Remodelling a nanobody against a bacterial DUF1801 protein

The site on this bacterial DUF1801 domain-containing protein posed a problem of mixed chemistry. Its helices and an adjoining loop presented valine, leucine and proline among glutamates, aspartates and arginines, so a binder had to cover the nonpolar surface without stranding the nearby charges. All structures and outcomes described here were computed, with each design judged at its predicted interface, and none was measured.

Target sequence: MTVDEYIVASPDVARPILRRIREMAVVLCPDAHETISYKMPALRQGRVFLYYAGFKHHIGIYPPVKAPAELVEALKPHRGPKGNLQFRYADGIPYDLVERVILSLHTEYASGAASAGAESRQ

Starting nanobody: QVQLQESGGGLVQAGGSLRLSCAASGSDISKYYVGWYRQAPGKQREFVAISASNGENYAGSVKGRFTISRDNAKNTVYLQMNSLEPEDTAVYYCNVRYDFERYWGQGTQVTVSA

Predicted structure:
């Protein structure tokens, strides 16, 4: 399965949103490679740092954002019951916030040192 | 149609600084992702920096030394390059992107001598 095939098979409301998130991620992270992981679109640069999926009522984005603190605070309204990010279609997709999420995840997980992404760095 | 003109390249000693400019015309670049790429002789063009509405990103080899910025009033993007190394020697290209639109400048040469 390719990312294109995943998007085509997604709910109608999700397809243009997924295409926009995909473009955003690829443009912002040009050294990353697209893949499918856990049966959803993902980006890898050394390791997978971004997963995104279109569900019936929302977009899911993974893994959890750990920093910066103001972004974590801004994301609280978008956490599902298990703490995962859910951006409901009915609420409108906050693309400016999604952009910040992509950049934060790249910084945290794609810096070339496996597992070192949890370390606080300057 | 967006047209891009790079300037600010030149010869500089290792450890020195340069500021590259990319002047855009034909459209307001505020809606675009704007970036810098470089190509050394015999190498593939590589990513340097990208500016978005809510942040920026850098190649690992330049992070902490290079800073991308915008001046929307002048429709211009900058790359401040500090602590330059001989390995930074390349032709630097400005790039703008929005949706499937992609525009490239002609490039400006940066040469860093030991």

Residues are numbered sequentially along each chain, not by an antibody convention. In the starting model, nanobody Y33 (CDR1), I50 (CDR2) and R97 (CDR3) gathered around target V27, with Y33 and I50 also covering target L28, while framework F47 rested on target P30. Nanobody Y33, S53 and N54 hydrogen-bonded to target E99, and the backbone of nanobody D99 to target E23. Each mutant was made from, and compared with, the best design so far, called the parent.

1. The model suggested that Y33H+F100P left affinity lower than the parent's. In CDR1, Y33 had covered target V27 and L28 and hydrogen-bonded to target E99, whereas the histidine bonded to target E23, with the nanobody in a different pose. In CDR3, F100 had only grazed target E23, and proline made no consistent contact. Losing the tyrosine's nonpolar cover was a plausible cause, but proline could also have reshaped its loop.

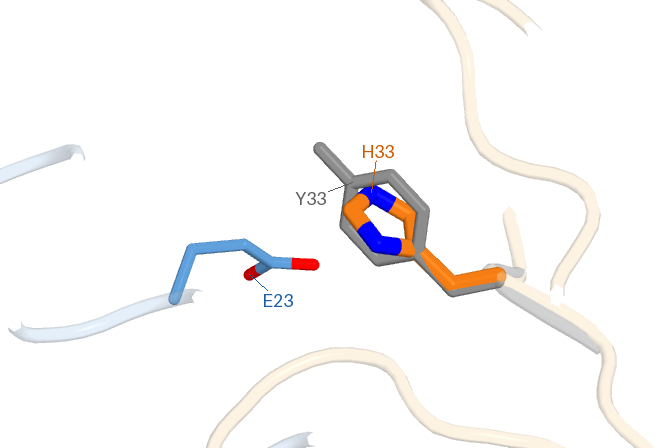
Y33H near target E23, with the old binder laid onto the new pose, the old side chain gray, the new one orange and target residues blue. The close-ups each come from a single predicted structure, whose polar contacts are dashed; the text counts only contacts that most of the models share.

2. Predicted binding after S53F+N54V was about the same. Both CDR2 positions kept their backbone hydrogen bonds to target E99, and the phenylalanine added packing against it. Valine gave up the asparagine's side-chain bonds to target D96 and E99 but lay against both, and against target R100. Elsewhere, nanobody N57 gained contact with target L103 and Y33 lost its bond to target E99. New packing may have offset the lost polar contacts, and the parent was retained.

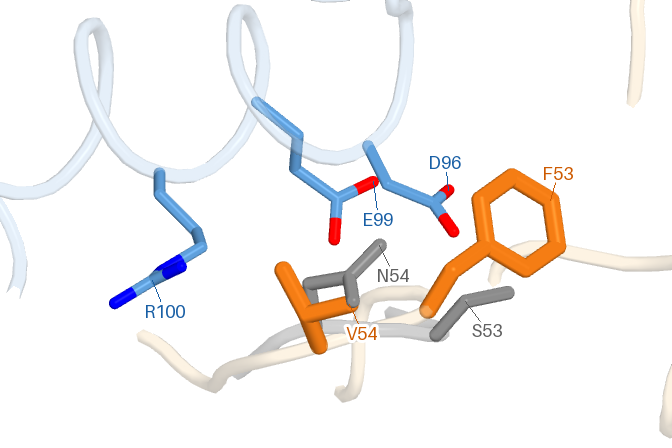
S53F+N54V with target D96, E99 and R100.

3. Y33T+A59K gave a mutant predicted to bind far more weakly than the parent. No reliable pose emerged, so there were no new contacts to inspect. Threonine was probably too short to span target V27, L28 and E99 as the tyrosine had. The lysine, replacing a CDR2 alanine that just brushed target D31, might have offered a favorable charge, but its effect could not be separated.

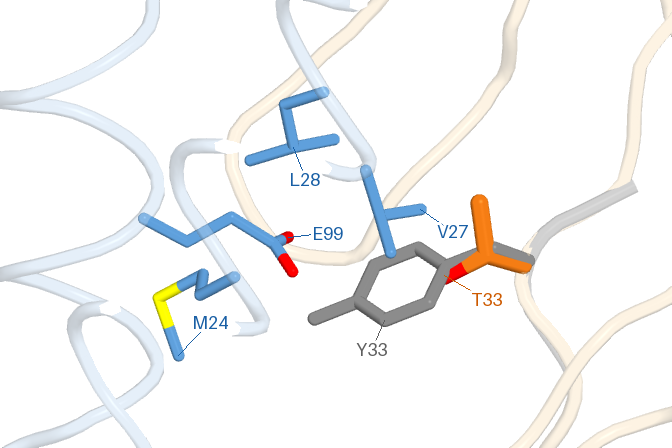
Y33T laid onto the parent's pose, with target M24, V27, L28 and E99.

4. With N54V alone, the nanobody's hold was expected to loosen greatly. The asparagine had hydrogen-bonded to target D96 and E99, which a valine side chain cannot do, and the model no longer placed the nanobody with confidence. Mutant 2 differed only in also carrying F53, so that phenylalanine appeared to compensate for the valine.

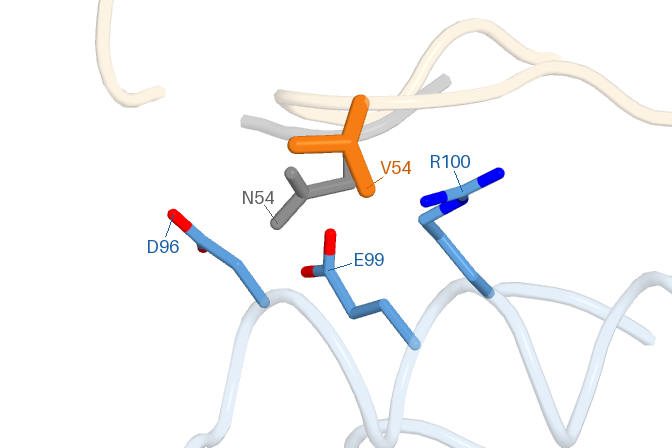
N54V with target D96, E99 and R100.

5. The model suggested that I50Y+G55F left affinity far lower. Nanobody I50 had fitted against target V27 and L28, and G55 had lain at the margin of target E99 and L103. The mutant had no dependable pose. Either aromatic ring could have crowded the CDR2 interface, and replacing glycine could also have strained the loop.

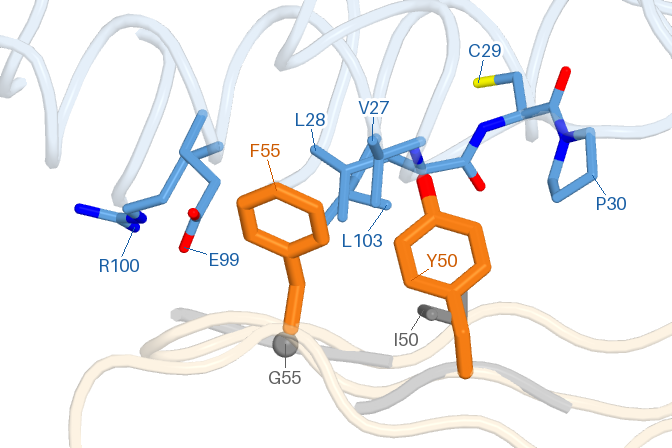
I50Y+G55F laid onto the parent's pose, with target V27, L28, C29, P30, E99, R100 and L103.

6. Computed binding after S53Y+N54V was much weaker. The parent's hydrogen bonds from these positions to target D96 and E99 gave way to an uncertain placement. This sequence differed from mutant 2 by just a hydroxyl, so tyrosine evidently did not compensate for V54 as phenylalanine had. The contacts did not reveal why.

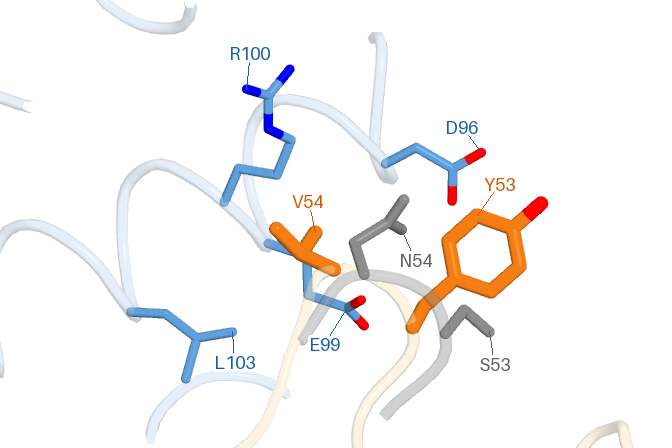
S53Y+N54V laid onto the parent's pose, with target D96, E99, R100 and L103.

7. S53Y+N54M was likewise predicted to bind far more weakly than the parent, again without a trustworthy pose. Methionine is longer and more flexible than valine, but it too could not reproduce the asparagine's bonds to target D96 and E99. Changing the nonpolar partner did not rescue the design carrying Y53.

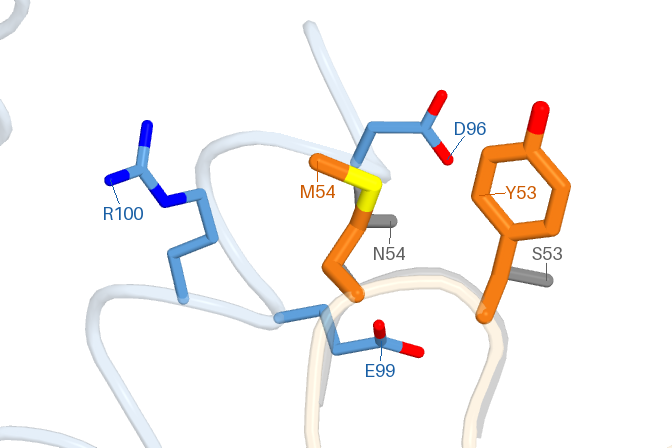
S53Y+N54M with target D96, E99 and R100.

8. With Y33R+N54K, the hold on the target was expected to loosen. Both parent residues had hydrogen-bonded to target E99, and positive replacements might seem suited to a glutamate, yet no convincing complex formed in the model. Arginine may have covered target V27 and L28 poorly, and the lysine may have come too near target R100.

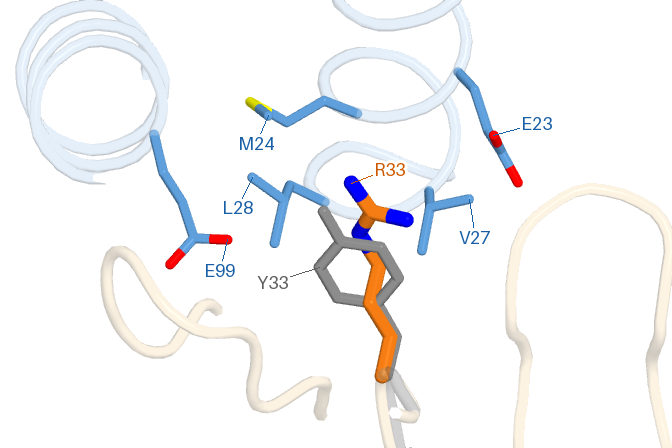
Y33R laid onto the parent's pose, with target E23, M24, V27, L28 and E99.

9. The model suggested that A52G left affinity far lower. The methyl group of this CDR2 alanine had rested against target E99, and without it the pose was unresolved. In this parent, the lost contact or the extra backbone freedom may have unsettled the loop.

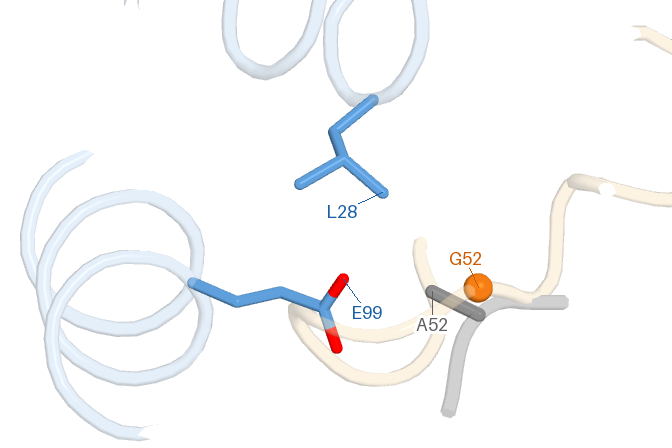
A52G laid onto the parent's pose, with target L28 and E99.

10. Predicted binding after N54Y was weaker. The tyrosine stayed against target D96 and R100 and kept the backbone bond to target E99, but the asparagine's side-chain hydrogen bonds disappeared. In CDR3, R97 gained a salt bridge to target E23, and D99 no longer sat close to that like charge. Those apparent gains seemingly fell short of the loss in CDR2.

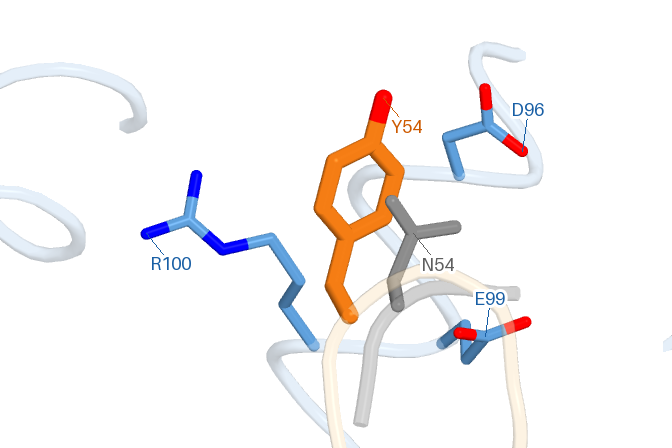
N54Y with target D96, E99 and R100.

11. The A52T mutant was computed to bind far more weakly than the parent and could not be positioned reliably. Threonine put a branched, polar side chain where alanine had already touched target E99, which suggested little spare room.

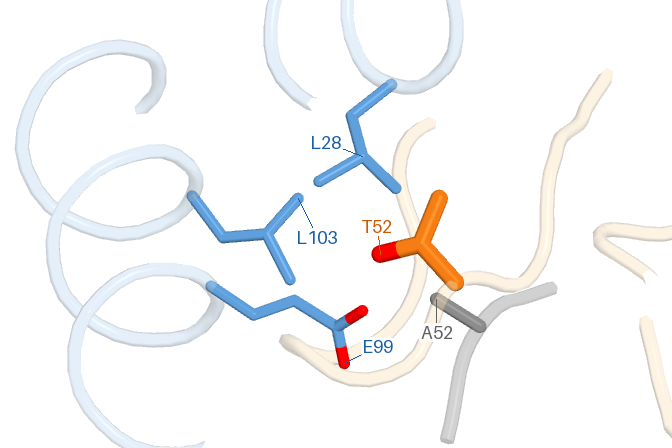
A52T laid onto the parent's pose, with target L28, E99 and L103.

12. With S53F+E56S, the nanobody's hold was expected to tighten, and this mutant became the parent. F53 kept the backbone bond to target E99 and added packing against it. Serine at CDR2 position 56 only skimmed target L103, as the glutamate had. Nanobody N54 lost its contacts with target D96, while the close approach of nanobody D99 to target E23 was relieved. Both the added packing and the removal of a negative charge from a loop facing acidic residues could have helped.

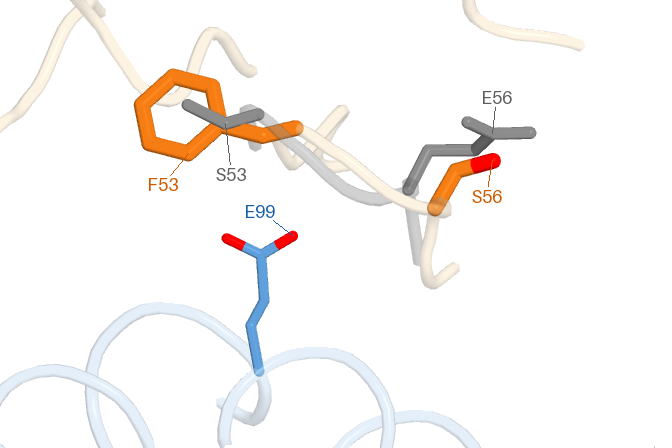
S53F+E56S with target E99.

13. The model suggested that A52G+S56V raised affinity further, and both substitutions were carried forward. Glycine gave up the alanine's packing on target E99, only brushing it and target L28, and V56 remained marginal to target L103. Nanobody N54 recovered its hydrogen bond and packing with target D96, although Y33 lost its bond to target E99 and nanobody D99 again neared target E23. Given mutant 9, glycine's effect apparently depended on its neighbors. With F53 and V56 present, it may have let the loop settle differently.

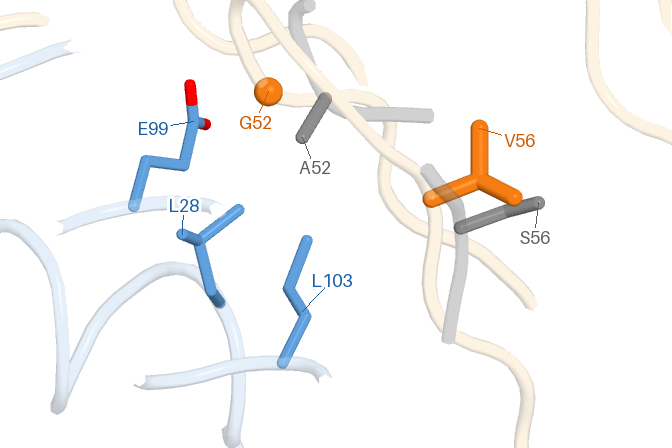
A52G+S56V with target L28, E99 and L103.

14. Modelled binding after Y33F+Y98R was far weaker. The ring at position 33 shifted from target V27 and L28 to target M24 and V27, and nanobody N54 lost its side-chain bond to target E99. In CDR3, Y98 had lightly touched target R20 and E23, whereas arginine found no stable contact. Uncovering target L28 or repelling target R20 might have been responsible, but neither substitution was tested alone.

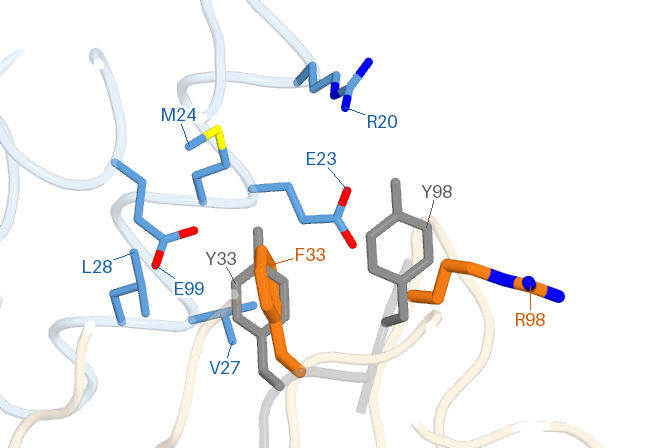
Y33F+Y98R with target R20, E23, M24, V27, L28 and E99.

15. G52K was predicted to bind far more weakly than the parent, with no credible pose. Glycine had sat at the edge of target L28 and E99, and the nearby acid evidently did not make lysine acceptable. As with threonine, the position seemed too cramped for anything larger than alanine.

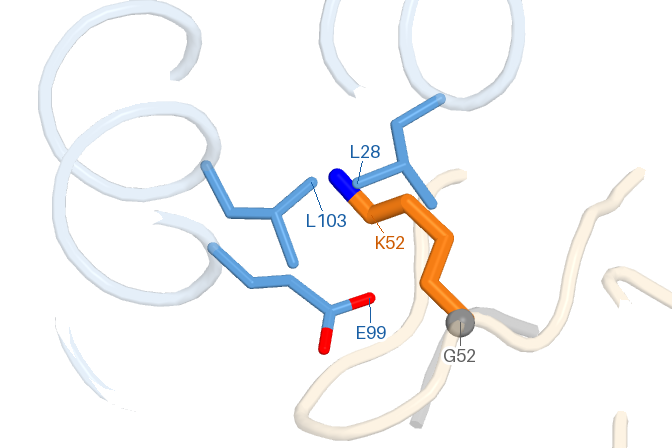
G52K laid onto the parent's pose, with target L28, E99 and L103.

16. With N54V in this parent, the hold was expected to tighten, and the substitution was kept. Valine lost the side-chain bonds to target D96 and E99 but preserved packing against both and against target R100, along with the backbone bond to target E99. Nanobody G55 gained its own backbone bond to that glutamate. The substitution that had been so costly in mutant 4 now sat among G52, F53 and V56, which perhaps allowed the main chain to take over the polar role.

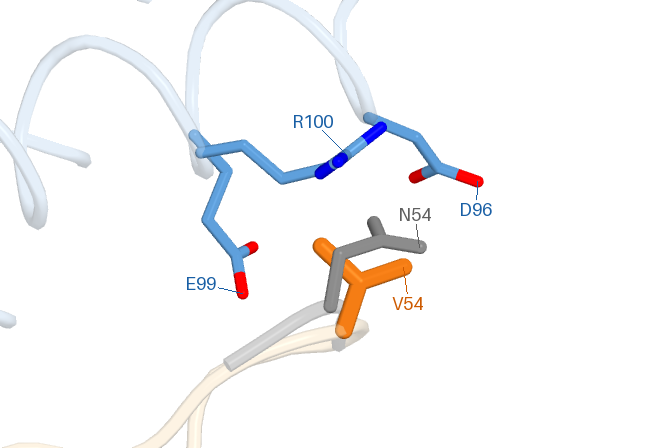
N54V with target D96, E99 and R100.

17. The model suggested that R97K left affinity about where it was, so the parent stood. Lysine lay against target V27 just as the CDR3 arginine had, implying that their shared aliphatic stem mattered more than the guanidinium group.

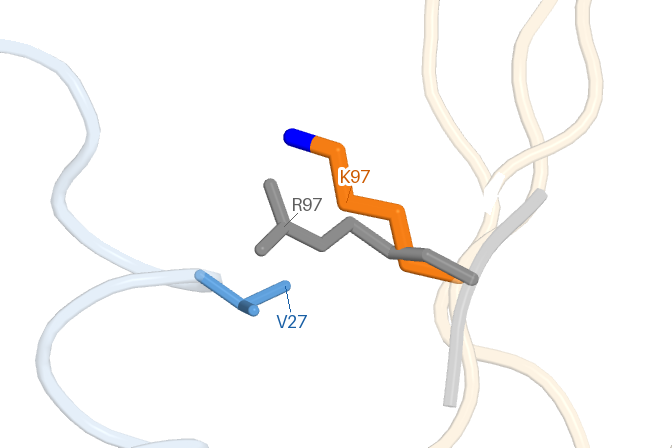
R97K with target V27.

The best design overall was mutant 16, which differed from the start by A52G+S53F+N54V+E56V, all in CDR2. It was predicted to bind far more strongly than the starting nanobody, with a confidently modelled interface.

Final nanobody: QVQLQESGGGLVQAGGSLRLSCAASGSDISKYYVGWYRQAPGKQREFVAISGFVGVNYAGSVKGRFTISRDNAKNTVYLQMNSLEPEDTAVYYCNVRYDFERYWGQGTQVTVSA

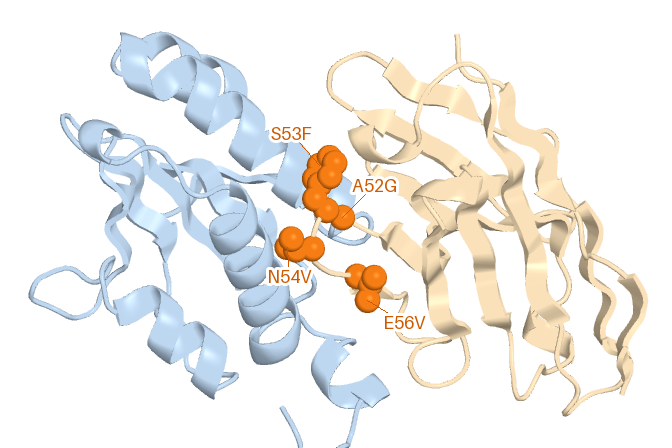
The whole final complex, with the target pale blue, the nanobody pale orange and the side chains that differ from the start as orange spheres.

For this target, the predictions favored nonpolar cover over V27 and L28, supplied by nanobody Y33 and I50, with arginine or lysine at nanobody position 97 also lying on the valine. Framework F47 covered target P30 and D31. Nanobody N57 bonded to the backbone of target L28 and touched target L103, while nanobody D99 made a backbone bond to target E23 despite their like charges.

At target E99, the predictions favored backbone hydrogen bonds from nanobody positions 53 to 55. The preferred loop had a very small residue at 52, phenylalanine at 53, glycine at 55 and an uncharged residue at 56. Valine at 54, against target D96, E99 and R100, was favored only in the remodelled loop, and asparagine was safer in the original one. Predicted binding fell with larger residues at 52, and in every combination that replaced Y33, placed tyrosine at 53 or put aromatics at 50 and 55. Above all, CDR2 was best treated as a unit, since substitutions disfavored alone in the starting loop belonged to the most favored design.